Side-chain changes in a nanobody designed against a Julieunavirus helix-turn-helix protein

The target was a helix-turn-helix DNA binding domain protein from Julieunavirus, possibly a single domain of the full protein. The site was a largely helical surface with adjoining loops, and the binder was a 121-residue nanobody (VHH), numbered sequentially along its chain.

Target sequence: MSPREEVGLPKYPDVEVELLGQDGNGFGIVAKVQRALRQAGVPAAEVTAYVNEATDGDYDNLLAVTGQWITIR

Starting nanobody: QVQLQESGGGLVQAGGSLRLSCAASGRGFIIKNPGWFRQAPGTEREFVAAISWKHSHTYYADSVKGRFTISIDKAKNTVYLQMNSLKPEDTAVYYCAALVRDSDEEAVIYWGQGTQVTVSS

Folding the sequences together gives this model.
Amino acid sequence: MSPREEVGLPKYPDVEVELLGQDGNGFGIVAKVQRALRQAGVPAAEVTAYVNEATDGDYDNLLAVTGQWITIR
Amino acid sequence: QVQLQESGGGLVQAGGSLRLSCAASGRGFIIKNPGWFRQAPGTEREFVAAISWKHSHTYYADSVKGRFTISIDKAKNTVYLQMNSLKPEDTAVYYCAALVRDSDEEAVIYWGQGTQVTVSS
Repeated sequence: MSPREEVGLPKYPDVEVELLGQDGNGFGIVAKVQRALRQAGVPAAEVTAYVNEATDGDYDNLLAVTGQWITIR
Repeated sequence: QVQLQESGGGLVQAGGSLRLSCAASGRGFIIKNPGWFRQAPGTEREFVAAISWKHSHTYYADSVKGRFTISIDKAKNTVYLQMNSLKPEDTAVYYCAALVRDSDEEAVIYWGQGTQVTVSS
């Protein structure tokens, strides 16, 4: 069976990012997730993959990708 | 239609400084949610800096914190990235981006064409 993420679980579920207090700039979300992934020891290639996926579309895509990668609290 | 254009790139020696500018034009577009990204040869694009419209929240990648400063001039509708203490590792094409959230075309990321920054040792 090919490895794939289970439905409803993020790729790095133990990486948690708090989005409370965000002030209107979605790129702040990208900044926080990039930092959290790096601090958790996620390989650099994976961190940049998140950034490219999150920014490859619109704001709804940014939020959806964020939830696919990490746990939003 | 939004058009973003970066400027201020160039060749500089390590330890030097550059200031990048990103101007927006188009029918009443105001830069509210800007960010800077960069892409070095052979890599994918990475986040560099962002600033909220209120200028009370700035975000920086750890690799540039303390050396780069993002700012916005609302009167000129221009975003700046002041880059100090430049290192060869900062060599990349720098892209300005704006995330529009509140207009009829909100939820769209607008990208500039990029400006090359080359830091020689």

In the starting model, the nanobody's framework and CDRs covered target F27 and its surroundings, from D23 to Y59. Each variant was made from the baseline, the best design up to that point, and compared with it. All structures and binding effects come from calculation, not experiment. Residues are the nanobody's unless marked as the target's.

(1) I109->F, in CDR3, was predicted to be deleterious. The isoleucine had rested against target F27 and T55, whereas the phenylalanine variant could not be docked with confidence. The ring may have been too large for that space.

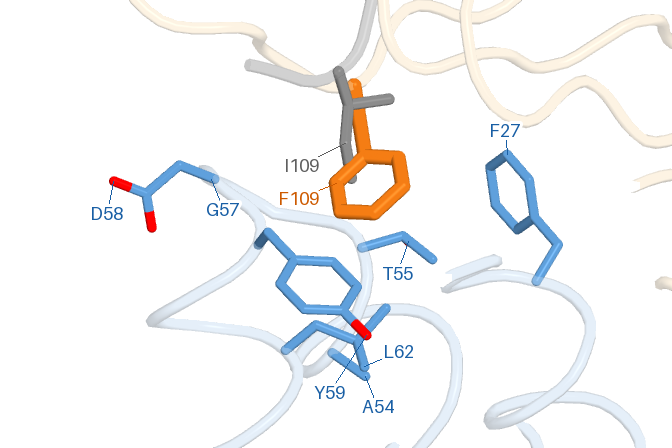
I109->F near target F27, T55 and G57, with the old side chain in gray, the new one in orange and target residues in blue. In every panel, a dashed line is a polar contact in that particular model; the discussion ignores those that don't recur across predictions.

(2) G35->R, in CDR1, was predicted to be strongly deleterious. The glycine had only grazed target F27, and arginine left no reliable model of the complex. A long, charged side chain probably had no room beside the target's ring.

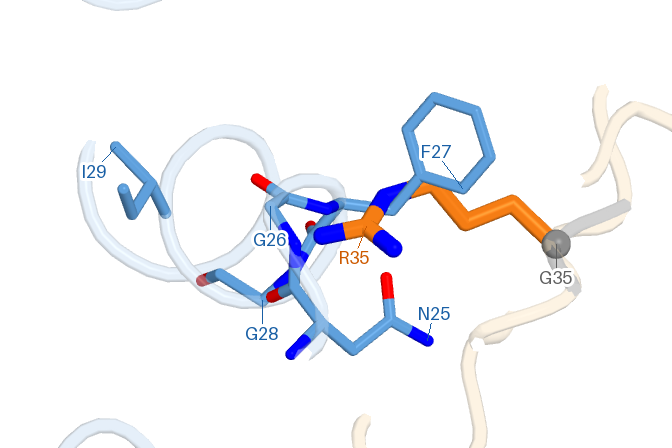
G35->R, laid onto the earlier design's pose, beside target N25, G26 and F27.

(3) For K54->Q, in CDR2, the predicted effect was beneficial, and the variant became the baseline. Lysine had formed a salt bridge with target D23, while glutamine made only marginal contact with it. The contacts do not explain the gain, but the ion pair was evidently dispensable.

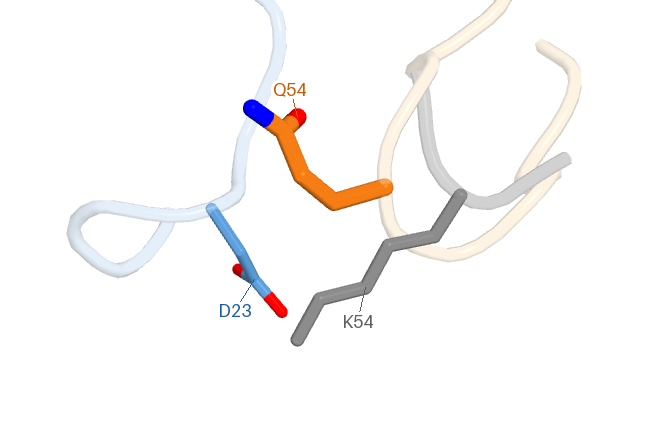
K54->Q next to target D23.

(4) N33->S, in CDR1, was predicted to be beneficial and was carried forward. Asparagine had lain against target N25; serine sat against target G26 and hydrogen-bonded to the backbone of target F27. I109 also gained a main-chain hydrogen bond with target G57, although the bonds from P34 to target N25 and from E44 to target N52 were lost. The shorter side chain may have let the nanobody settle closer to the target's backbone.

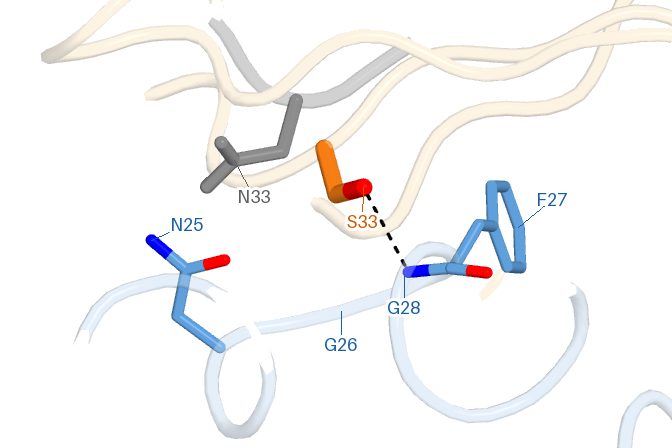
N33->S with target N25, G26, F27 and G28.

(5) A beneficial effect was predicted for H57->T, in CDR2, which joined Q54 and S33 in the baseline. Histidine had leaned on target Q22. Threonine kept that contact and added a hydrogen bond, its hydroxyl being a plausible partner for the glutamine amide.

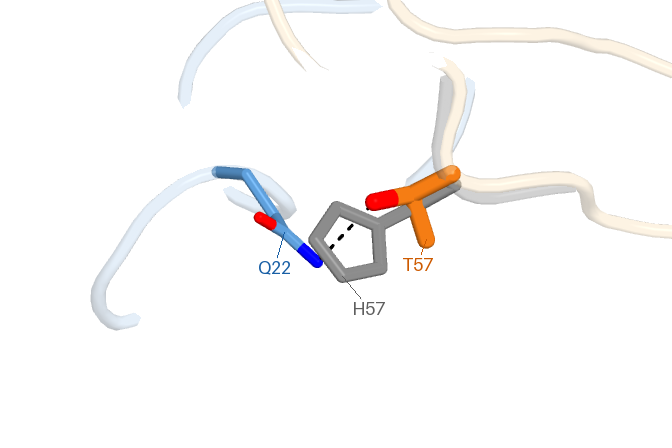
H57->T beside target Q22.

(6) I109->V was predicted to be neutral, so isoleucine was retained. Valine preserved the contacts with target F27 and T55 and the main-chain bond to target G57. A slightly smaller branched, nonpolar residue apparently served equally well.

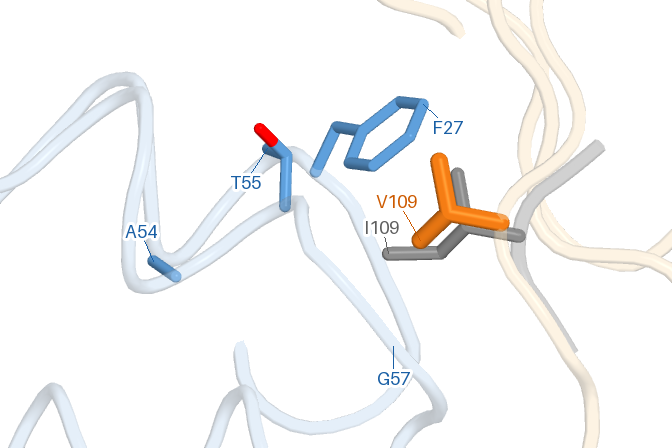
I109->V among target F27, A54, T55 and G57.

(7) The prediction for A98->W, in CDR3, was strongly deleterious. Neither residue did more than brush target F27, so direct contacts do not account for the result. Elsewhere, T57 lost its hydrogen bond to target Q22 and the nanobody's Y59 lost contact with target D23, suggesting that the bulky ring shifted the nanobody.

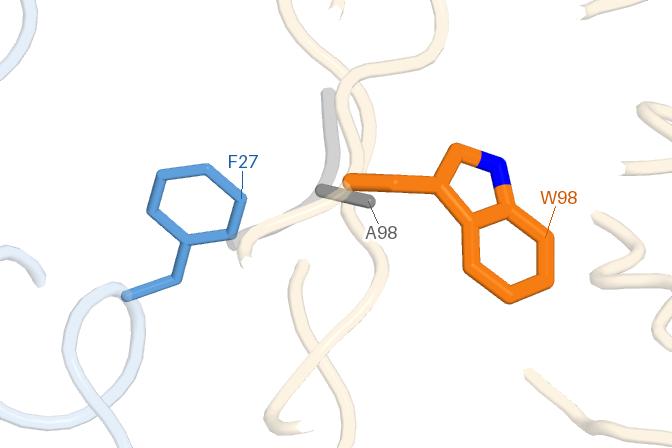
A98->W near target F27.

(8) A107->I, also in CDR3, was likewise predicted to be strongly deleterious. Isoleucine kept alanine's main-chain hydrogen bond with target Y59 and added packing against that residue. However, the salt bridge from E46 to target R38 disappeared, as did the hydrogen bonds from F47 to target Q34 and from T57 to target Q22. The extra bulk may have tilted the interface.

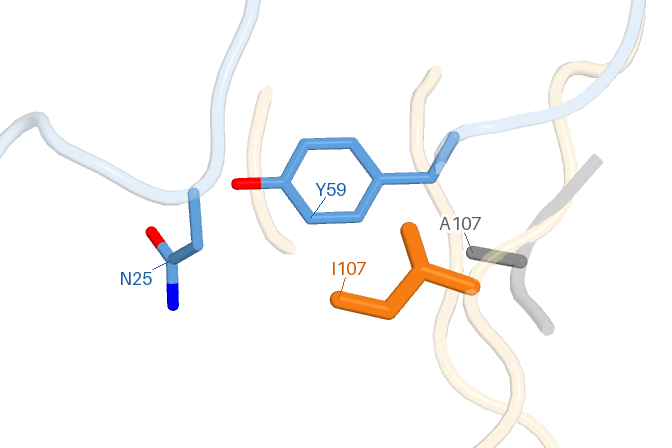
A107->I with target N25 and Y59.

(9) A50->L, in CDR2, was predicted to be strongly deleterious. Alanine had sat directly against target F27, and with leucine the binding mode became uncertain. The methyl group probably filled the available space already.

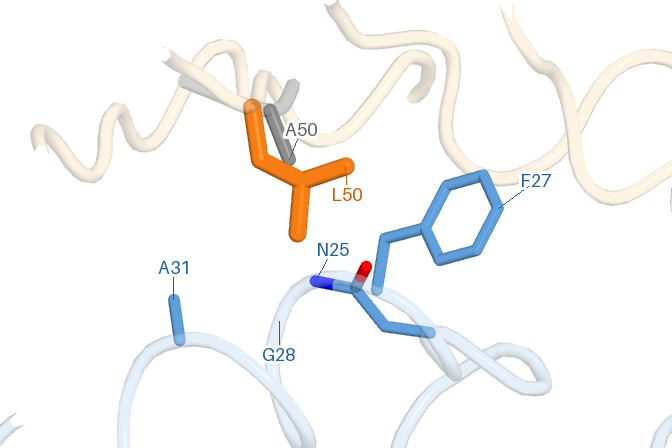
A50->L with target N25, F27, G28 and A31.

(10) For L99->I, in CDR3, the prediction was deleterious. Leucine had contacted target Y59, and isoleucine additionally reached target G26 and F27. Yet I109 lost contact with target T55, and the links from E46 to target R38 and from F47 to target Q34 were broken. This position appeared sensitive to shape, even at constant size.

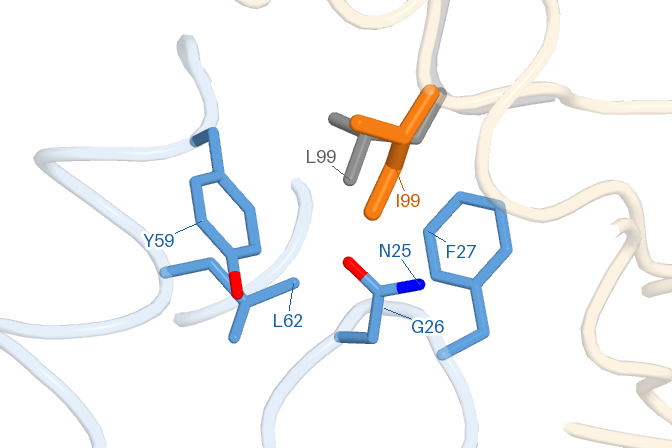
L99->I with target G26, F27 and Y59.

(11) H55->F, in CDR2, was predicted to be neutral and was not adopted. Histidine had skimmed target Q22 and phenylalanine skimmed target N25, consistent with a peripheral position. The hydrogen bond from T57 to target Q22 was lost without evident net cost.

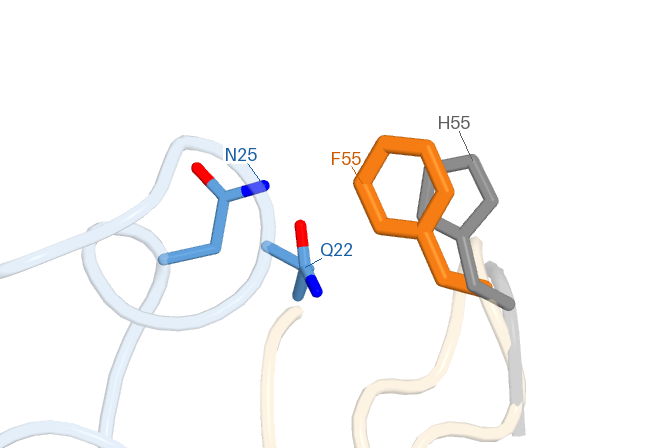
H55->F near target Q22 and N25.

(12) A strongly deleterious effect was predicted for S33->G. Serine's contact with target G26 and its hydrogen bond to the backbone of target F27 gave way to glancing contacts with target N25 and F27. Removing the side chain probably cost an anchor and may also have loosened CDR1.

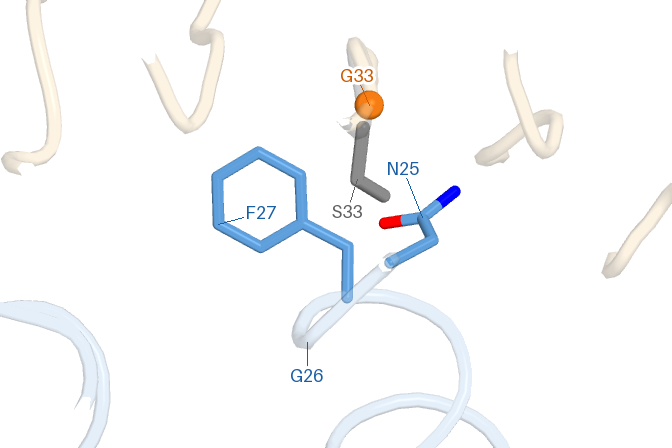
S33->G with target N25, G26 and F27.

(13) I109->D was predicted to be strongly deleterious. No dependable complex emerged once aspartate replaced the side chain lying against target F27 and T55. Burying a charge on this largely nonpolar patch would be expected to be costly.

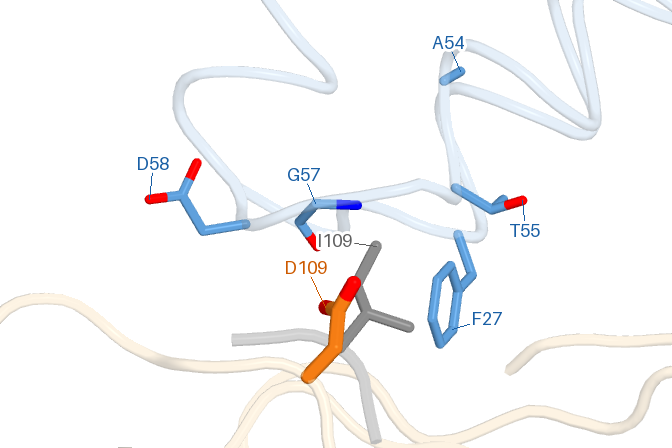
I109->D with target F27, T55, G57 and D58.

(14) I109->S also drew a strongly deleterious prediction, again without a trustworthy binding mode. Serine is uncharged, so charge was probably not the only problem at this position. A small polar group could not be expected to cover target F27 and T55 as isoleucine or valine had.

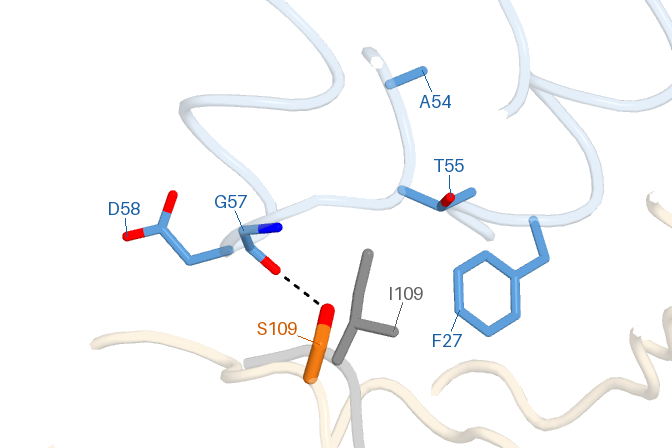
I109->S with target F27, A54 and T55.

(15) S33->T was predicted to be strongly deleterious. Threonine contacted target N25 and F27, but hydrogen-bonded to target N25 in place of the target F27 backbone. Its added methyl group may have prevented the geometry that serine adopted. Asparagine and glycine had lacked that backbone bond too.

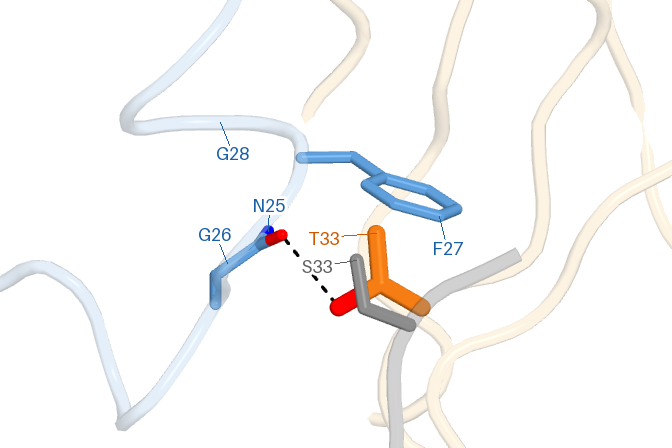
S33->T with target N25, G26, F27 and G28.

(16) For G35->D, the predicted effect was strongly deleterious. Glycine's light contact with target F27 was replaced by a complex that could not be modelled reliably. Since arginine had behaved similarly, the likely cause was crowding or burial of a charge of either sign.

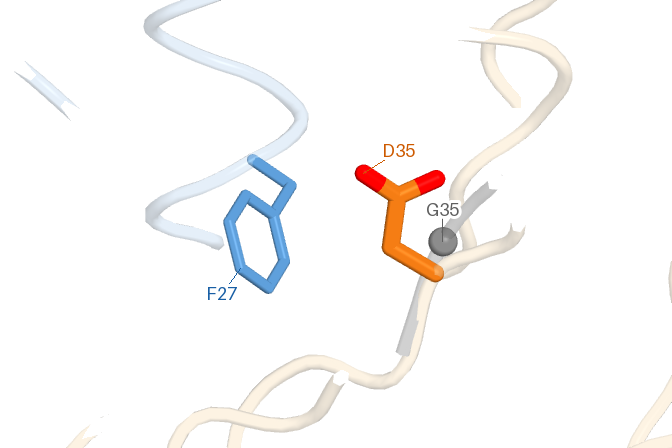
G35->D beside target F27.

(17) L99->F was predicted to be strongly deleterious. Beyond leucine's contact with target Y59, the ring reached target G26, F27, D58 and L62. Meanwhile, S33 lost its hold on target G26 and the target F27 backbone, and R45 lost its main-chain bond to target N52. As with isoleucine, wider local contact seemed to come at the expense of the fit elsewhere.

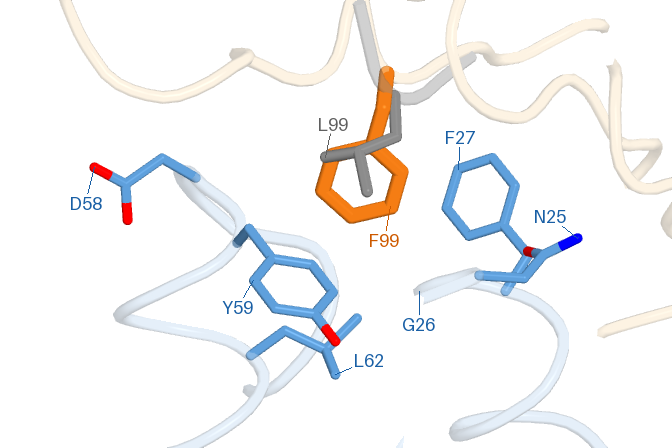
L99->F with target G26, F27, D58, Y59 and L62.

(18) The prediction for I109->P was strongly deleterious, and the variant had no well-defined placement on the target. Isoleucine had supplied both packing against target F27 and T55 and a main-chain bond with target G57. Proline lacks an amide hydrogen and restricts the backbone, so it may have disrupted both.

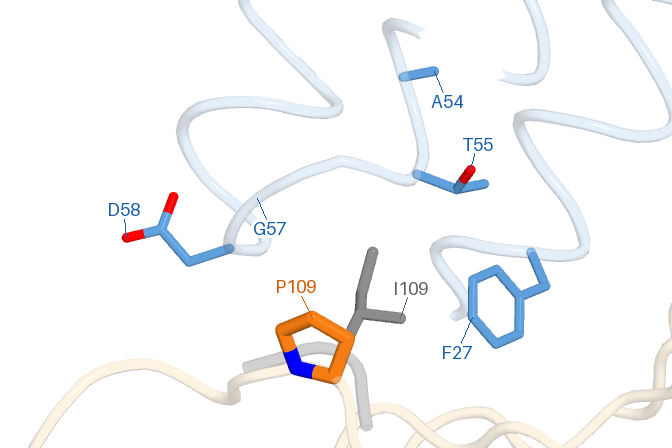
I109->P with target F27, T55 and G57.

The best design overall was N33->S + K54->Q + H57->T. It was predicted to be much better than the starting nanobody, and its interface was modelled with confidence.

Final nanobody: QVQLQESGGGLVQAGGSLRLSCAASGRGFIIKSPGWFRQAPGTEREFVAAISWQHSTTYYADSVKGRFTISIDKAKNTVYLQMNSLKPEDTAVYYCAALVRDSDEEAVIYWGQGTQVTVSS

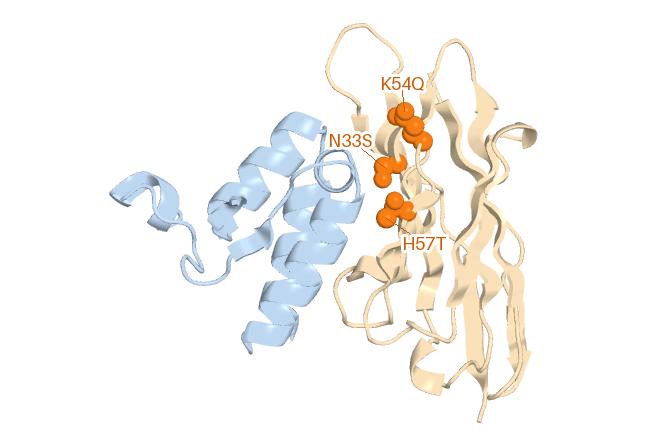
The whole final complex, with the target in pale blue, the nanobody in pale orange and the side chains that differ from the start as orange spheres.

The predictions favor a close, nonpolar fit around target F27, formed by F37, A50, A97 and I109. Position 109 suits isoleucine or valine, positions 35 and 50 are best left as glycine and alanine, and leucine is preferred at 99, against target Y59. Among polar contacts, they favor serine at 33, bonded to the target F27 backbone, and threonine at 57, beside target Q22. Glutamine is preferred to lysine at 54, while 55 tolerates histidine or phenylalanine. The modelled interface also rests on main-chain bonds from A107 and I109 to target Y59 and G57, on F47 against target V30, A31 and Q34, and on salt bridges from E46 and D62 to target R38 and R35, although the framework residues were not varied.

The predictions argue against added bulk at 50, 98, 99 and 107, charged residues at 35, glycine or threonine at 33, and aromatic, polar, charged or proline residues at 109. They favor preserving the fit of the whole interface over adding contacts at any one position.